Student: The target is a SecDF P1 head subdomain domain-containing protein from Chryseobacterium: MLLIDKTFTQNFMKYTLLIVGIFISNILFSQNTSEIVDVIPDGEIKEEQNIEAQKYIAEYLNNFFSKKHERINGFYLVIEQKKQNNRNTLEIENIPFLTSKDIKDIMLIKNGDKYPTVSFQFNNTGTSKLQKVTSKNFGNGIAIIIDKEIITMSMISSDIQDGKFEYNSVLPYSETEILIKKLK

The starting design is a 66-residue minibinder: SKAEILEEILELLIEIDESDDLEEDREIASKIAEKVSEYEKVAENEDDYAIIELIKKYMLNLGFPI

Predicted complex (target, then binder):
């Protein structure tokens, strides 16, 4: 009985936020539109609608975003992805297969983009561990966890023999640099 | 418009959360990735990039990096 309460509450909140968002946007632009439109350019109305949509997405996502991954900083094998009671859960090994001790170098590659590519070079031990894990776990994932948060996840589609691992950061260069230093 | 793209993304986020099948989730995540790419092409300011980062972080924690 109570398992339905969380799903019902999430659906109610989703529809309430969506309806309120549409309704507020329409009220802002509709109720006095003939007088306000003469003063407000179309570009400003569209930007207000975009800001409101951003707000509702942020509120929606923040209602789900609270789980920490109780693990030290490192690289982890993701064993399974499950959907249970409309919740995604990731089964992640508790012990990292690579840590800072396995890392020879980290490069941040600024390809003219706002967001850098992070390139890890592992030492000989780390290269052997990476090759072993990737050769045995096709279809599984590799997650990097820093400060108990997953910062990237990649599917294993081939074995990695050269001891290099890259990911595209979703954070700007300076924030990515701060984050990656926690693996050194 | 940017707002219309975000509304479509929100509908897809609700759809993936309501799904009970990982194969459907993979398909919906692909659609979310396409719409986020469309939004990235029209993103102009810090708030646009901040919402992109939030959506990507959420999808990552679901197990569907985009």
């Amino acid at each position: 009985m109570l398992l339905i309460d969380k799903t019902f509450t999430q659906n109610f909140m989703k529809y309430t936020l969506l309806i309120v968002g549409i309704f507020i946007s329409n009220i802002l632009f509709s109720q006095n539109t003939s007088e306000i439109v003469d003063v407000i350019p179309d570009g400003e109305i569209k930007e207000e609608q975009n800001i409101e949509a951003q707000k509702y997405i942020a509120e929606y996502l923040n209602n789900f975003f609270s789980k920490k991954h109780e693990r030290i900083n490192g690289f982890y094998l993701v064993i399974e992805q499950k959907k249970q009671n409309n919740r995604n859960t990731l089964e992640i090994e508790n012990i990292p297969f690579l840590t800072s001790k396995d890392i020879k170098d980290i490069m941040l590659i600024k390809n003219g983009d706002k967001y850098p590519t992070v390139s890890f070079q592992f030492n000989n031990t780390g290269t052997s561990k990476l090759q072993k894990v990737t050769s045995k776990n096709f279809g599984n994932g590799i997650a990097i966890i820093i400060d108990k948060e997953i910062i990237t996840m990649s599917m294993i589609s081939s074995d990695i023999q050269d001891g290099k691992f890259e990911y595209n950061s979703v954070l700007p260069y300076s924030e990515t640099e701060i984050l990656i230093k926690k693996l050194k | 418009s940017k707002a219309e793209i975000l509304e479509e993304i929100l509908e897809l986020l609700i759809e993936i959360d309501e799904s009970d099948d990982l194969e459907e989730d993979r398909e919906i995540a692909s659609k979310i990735a396409e719409k986020v790419s469309e939004y990235e092409k029209v993103a102009e300011n810090e708030d646009d990039y901040a919402i992109i980062e939030l959506i990507k972080k959420y999808m990552l924690n679901l197990g569907f990096p985009i």

Where do they meet?

Tutor: Binder helices 1 and 3 lie against a target helix bearing Ile57, Tyr60 and Leu61. Helix 3 also reaches the target strand from Glu149 to Met153, while helix 2 meets target Gln81 and Lys83. Every structure and effect here is computed, not measured.

Student: What do the binder mutations Leu13Ala, Leu54Phe and Pro65Arg do together?

Tutor: They are predicted to impair binding severely. Originally, Leu13 in helix 1 and Leu54 in helix 3 both touch target Leu61, and loop residue Pro65 touches target Met153. The variant has no reliable pose, so no single mutation can be blamed.

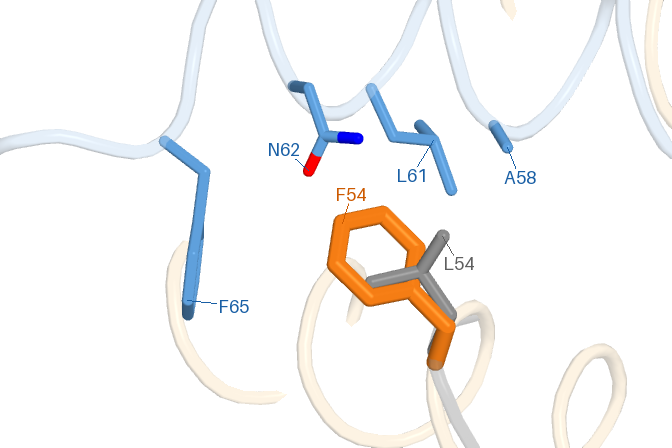
Leu54Phe is overlaid on the earlier pose, old side chain gray and new orange, with target Ala58, Leu61, Asn62 and Phe65 in blue. The close-ups each come from a single predicted structure, whose polar contacts are dashed; the description keeps to bonds found in a majority of the models.

Student: What about Lys57Glu with Leu60Trp, in helix 3?

Tutor: Predicted binding is greatly reduced. Binder Lys57 forms a salt bridge with target Glu149, and Leu60 rests along target Ile150 to Met153. Charge repulsion and crowding are plausible, but the variant cannot be placed with confidence.

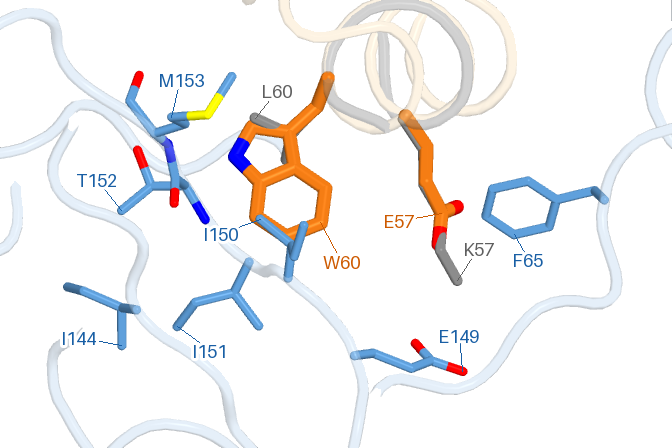
Leu60Trp and Lys57Glu are overlaid on the earlier pose beside target Phe65 and Glu149 to Met153.

Student: And Glu53Phe, Leu54Ala and Asn61Met, in the same helix?

Tutor: These are expected to reduce affinity sharply. In the template, our best design so far, Glu53 hydrogen-bonds to target Tyr115, Leu54 covers target Ala58 and Leu61, and Asn61 only grazes the surface. The new pose is too uncertain to explain the loss.

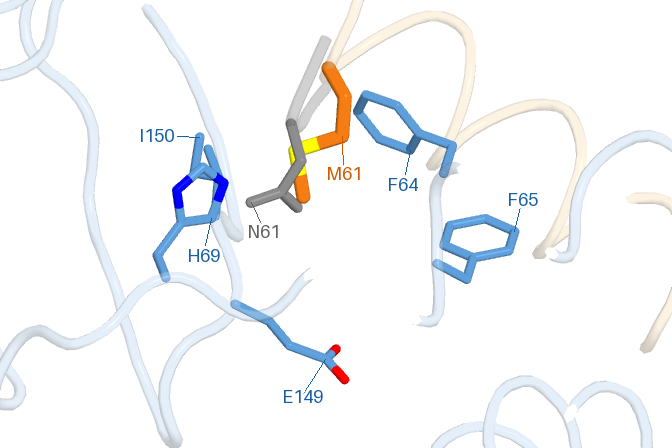
Asn61Met is shown near target Phe65, His69 and Ile150.

Student: What does Leu62Ser do at the end of helix 3?

Tutor: It is predicted to improve binding, and becomes the template. Serine keeps the backbone hydrogen bond to target Gln81 but gives up leucine's contact with target Asn88. Elsewhere, bonds to target Asn86 disappear, while binder Asp17 gains a salt bridge with target Arg87 and binder Leu13 meets target Tyr60. A smaller side chain may let the binder settle differently.

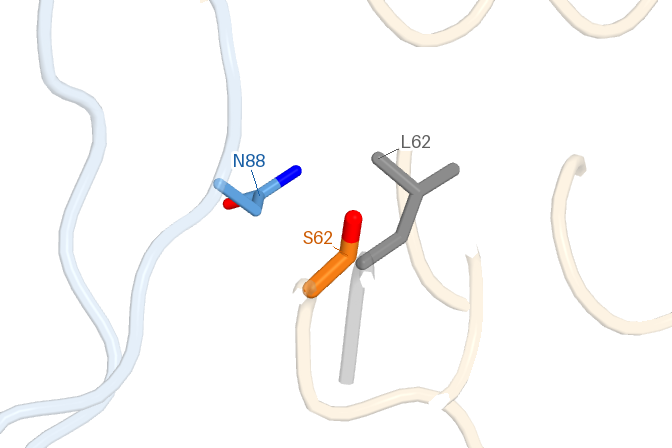
Leu62Ser is shown beside target Asn88.

Student: How does Ile51Val fare, in helix 3?

Tutor: Predicted binding is essentially unchanged, so the template keeps isoleucine. Valine, one carbon smaller, still touches target Gln54 and Ile57 but misses Ala58, suggesting that contact is dispensable.

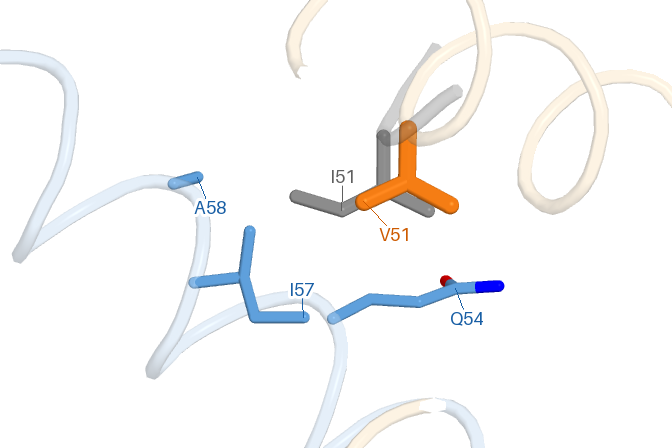
Ile51Val is shown with target Gln54, Ile57 and Ala58.

Student: And Asn61Gln?

Tutor: That is expected to reduce affinity. In the current template, Asn61 hydrogen-bonds to target His69 and touches target Ile150. Glutamine trades both for contact with target Phe65, perhaps because its extra carbon misplaces the amide.

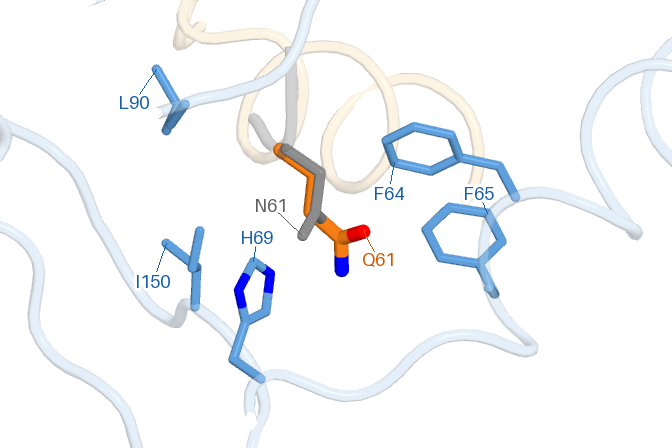
Asn61Gln is shown among target Phe65, His69 and Ile150.

Student: What happens with Tyr58Glu, also in helix 3?

Tutor: Predicted binding is drastically reduced. The tyrosine lies against target Leu61, Phe64, Phe65 and Arg87. No dependable pose emerges with glutamate, whose charge probably suits this largely hydrophobic patch poorly.

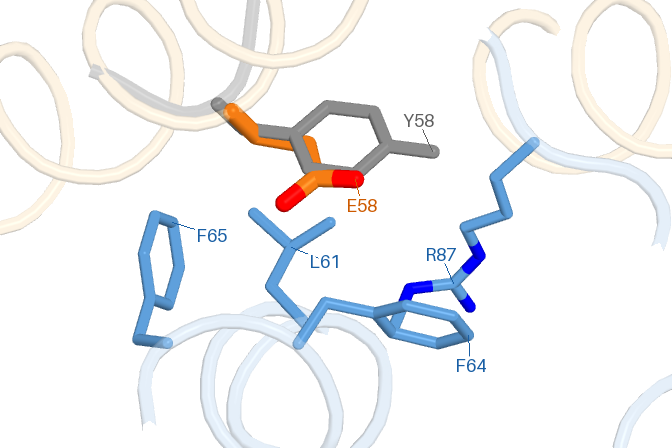
Tyr58Glu is overlaid on the earlier pose with target Leu61, Phe64, Phe65 and Arg87.

Student: What about Asp17Glu, in helix 1?

Tutor: It leaves predicted binding about unchanged, and aspartate stays. Glutamate exchanges a hydrogen bond to target Tyr60 for contact with target Phe64. Both acids pair with target Arg87, so charge may matter more than length.

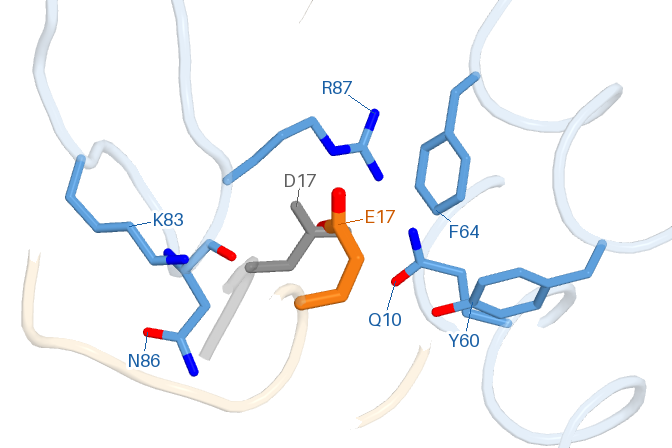
Asp17Glu is shown with target Tyr60, Phe64 and Arg87.

Student: And Ala3Pro, Glu53Tyr and Leu54Lys together?

Tutor: They are expected to enhance affinity, and all join the template. Pro3, early in helix 1, keeps alanine's contacts with target Gln49 and Asn50. Glu53 sits near a like charge, target Glu175, whereas tyrosine rests on target Val170 and Leu171. Lys54 preserves leucine's packing, as its long carbon stem allows, and adds a hydrogen bond to target Asn62. Either of these last two changes could help, but neither is isolated.

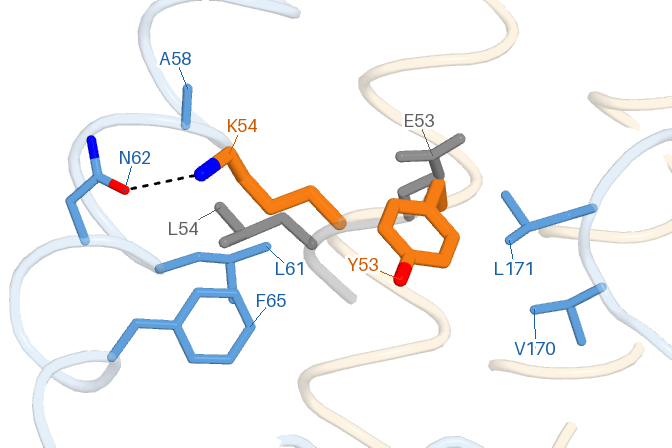
Leu54Lys and Glu53Tyr are shown with target Leu61, Asn62, Val170 and Leu171.

Student: What does Ile51Leu do?

Tutor: It is predicted to impair binding greatly. Leucine touches the same target residues, Gln54, Ile57 and Ala58, so local contacts don't explain it. Others vanish, including binder Tyr39's hydrogen bond to target Asn50. Since valine is tolerated, branching next to the backbone may matter.

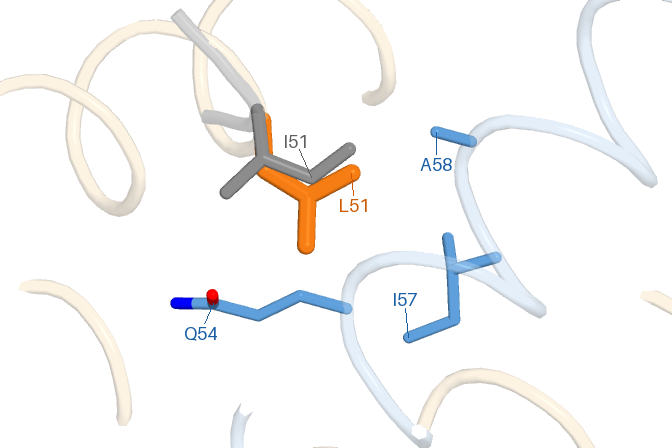
Ile51Leu is shown against target Gln54, Ile57 and Ala58.

Student: How about Ile9Met with Leu13Ile, in helix 1?

Tutor: Predicted binding is much reduced. Ile9 only brushes target Ile57, and methionine makes no lasting contact. Either side chain at binder position 13 touches target Tyr60 and Leu61, so the contacts leave this large drop unexplained.

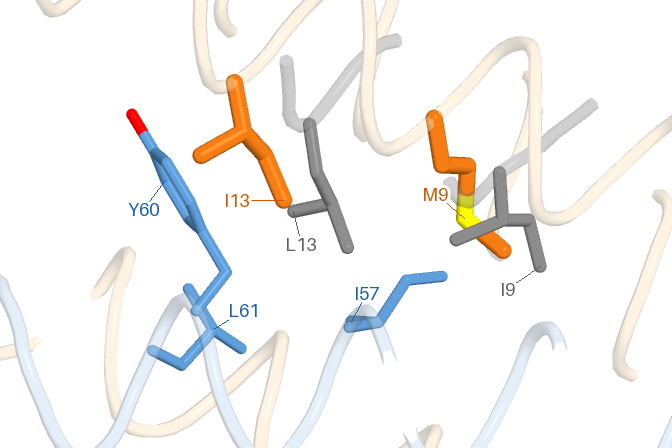
Leu13Ile and Ile9Met are shown with target Ile57, Tyr60 and Leu61.

Student: And Ile14Lys in helix 1, with Asp48Glu in helix 3?

Tutor: Predicted binding is improved, making this variant the template. Lysine retains isoleucine's contact with target Tyr60. Glu48 keeps a hydrogen bond to target Asn50 but loses one to target Gln54, while binder Glu40 gains packing against target Tyr115. Which mutation helps is unclear.

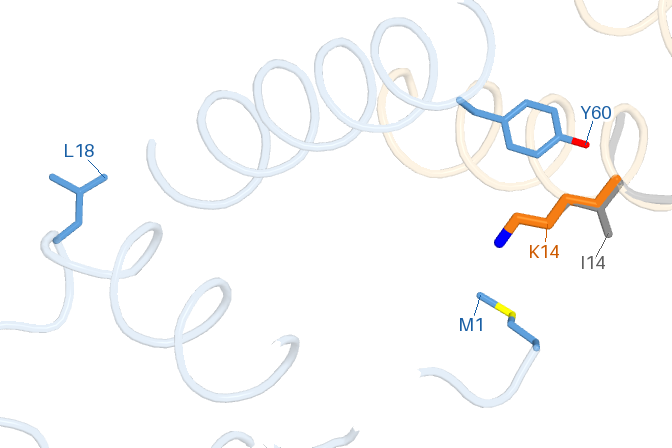
Ile14Lys is shown with target Met1, Leu18 and Tyr60.

Student: What about Glu40Ala, in helix 2, with Asn61Phe?

Tutor: The pair is expected to reduce affinity substantially. Alanine loses glutamate's hydrogen bond and packing with target Tyr115. Phenylalanine reaches target Phe65, Leu90, Ile150 and Met153 but forfeits the bond to His69. Added hydrophobic contact apparently fails to offset the losses.

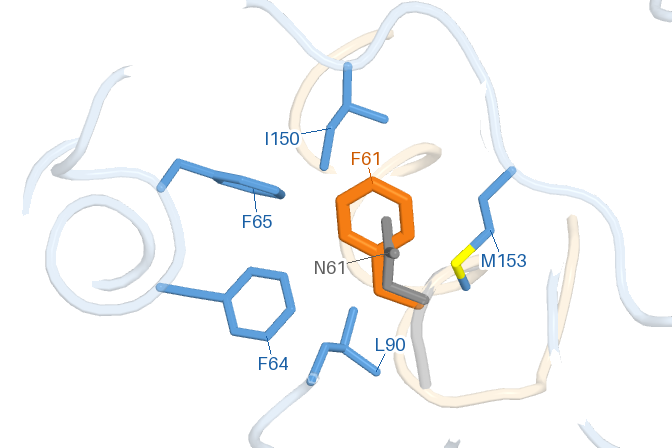
Asn61Phe is shown near target Phe65, Leu90, Ile150 and Met153, with the old binder overlaid on the new pose.

Student: What comes of Tyr53Gln, Lys54Leu and Ser62Leu?

Tutor: Together they are predicted to impair binding heavily. Gln53 replaces tyrosine's packing against target Val170 and Leu171 with hydrogen bonds to target Tyr115 and the Val170 backbone. Leu54 cannot hydrogen-bond to target Asn62, and Leu62 returns to target Asn88, undoing an earlier favorable mutation. All three could contribute.

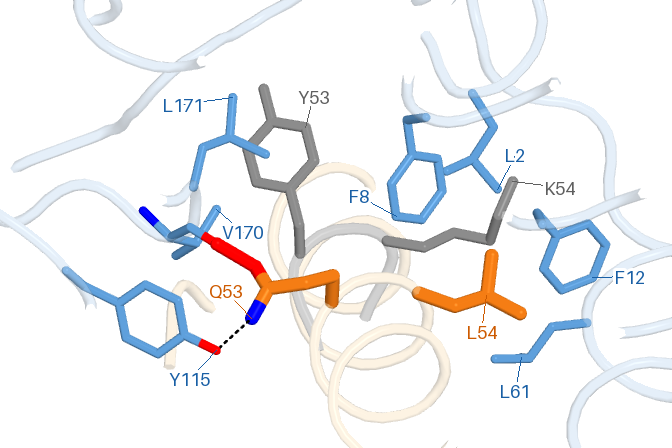
Lys54Leu and Tyr53Gln are shown with target Leu61, Tyr115, Val170 and Leu171.

Student: And Leu22Asn and Glu40His in helix 2, with Tyr53Asp?

Tutor: Predicted binding is far weaker. Asn22 loses leucine's contact with target Gln81, and His40 scarcely reaches target Tyr115. Asp53 hydrogen-bonds to that tyrosine but leaves target Val170 and Leu171. Lost packing at several sites is a likely cause.

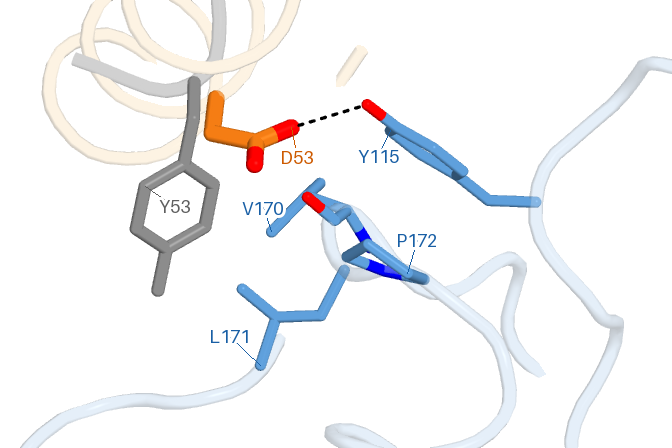
Tyr53Asp is shown near target Tyr115, Val170 and Leu171.

Student: What does Tyr53Met do alone?

Tutor: It is expected to reduce affinity. Methionine keeps contact with target Val170 but not Leu171, suggesting that a broad ring covers this patch better than a flexible chain.

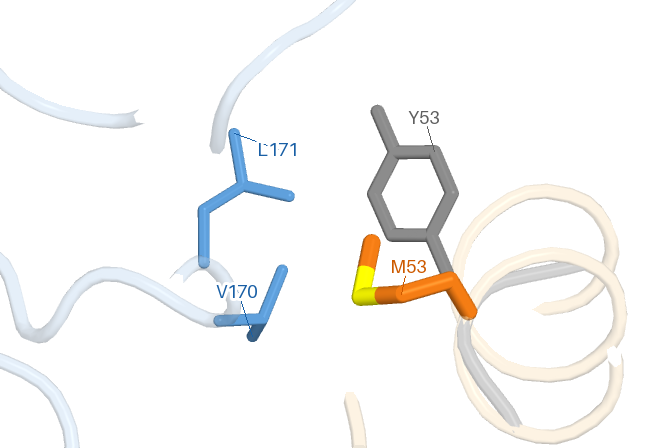
Tyr53Met is shown beside target Val170 and Leu171.

Student: How about Lys14Asp with Glu40Lys?

Tutor: These charge reversals are predicted to impair binding strongly. Asp14 swaps packing against target Tyr60 for a backbone hydrogen bond to it, and touches target Gln10. Lys40 loses contact with target Tyr115. Every variant replacing binder Glu40 fares badly, though each carries other mutations.

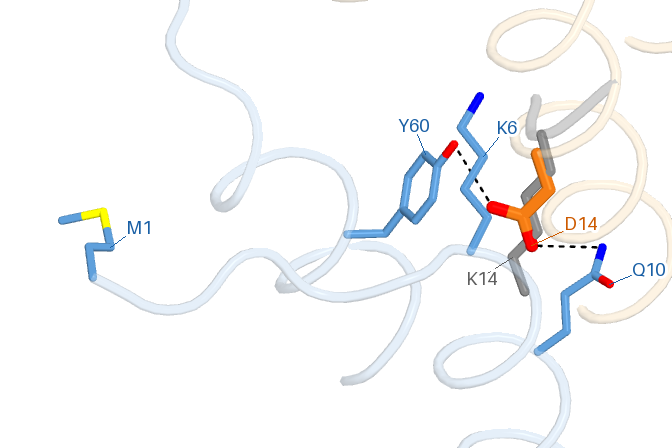
Lys14Asp is shown with target Met1, Lys6, Gln10 and Tyr60.

Student: Which design comes out best?

Tutor: The template carrying Ala3Pro, Ile14Lys, Asp48Glu, Glu53Tyr, Leu54Lys and Leu62Ser. Its predicted binding is greatly improved over the start, and its interface is modelled with confidence.

Its sequence is: SKPEILEEILELLKEIDESDDLEEDREIASKIAEKVSEYEKVAENEDEYAIIYKIKKYMLNSGFPI

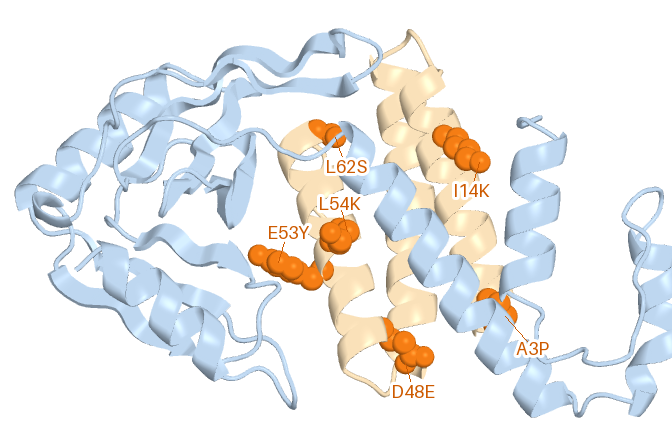
The final complex is shown with the target pale blue, the binder pale orange and side chains that differ from the start as orange spheres.

Student: So what does this target want from a binder?

Tutor: The predictions favor closely fitted hydrophobic packing against the target helix: isoleucine or valine at binder position 51, and tyrosine at 58. They also favor Tyr53 over target Val170 and Leu171, Asn61's short amide facing target His69, and a small serine at 62. Either acid at position 17 can pair with target Arg87.

Evidence from combined mutations is less certain, but supports keeping binder Leu13, Lys14 and Leu60 for packing, with Glu40, Lys54 and Lys57 partnering target Tyr115, Asn62 and Glu149 respectively.

In the binder, the predictions argue against leucine at 51, glutamate at 58, longer side chains at 61 and giving up the tyrosine at 53. Even a swap that keeps the same neighbors can carry a large predicted cost.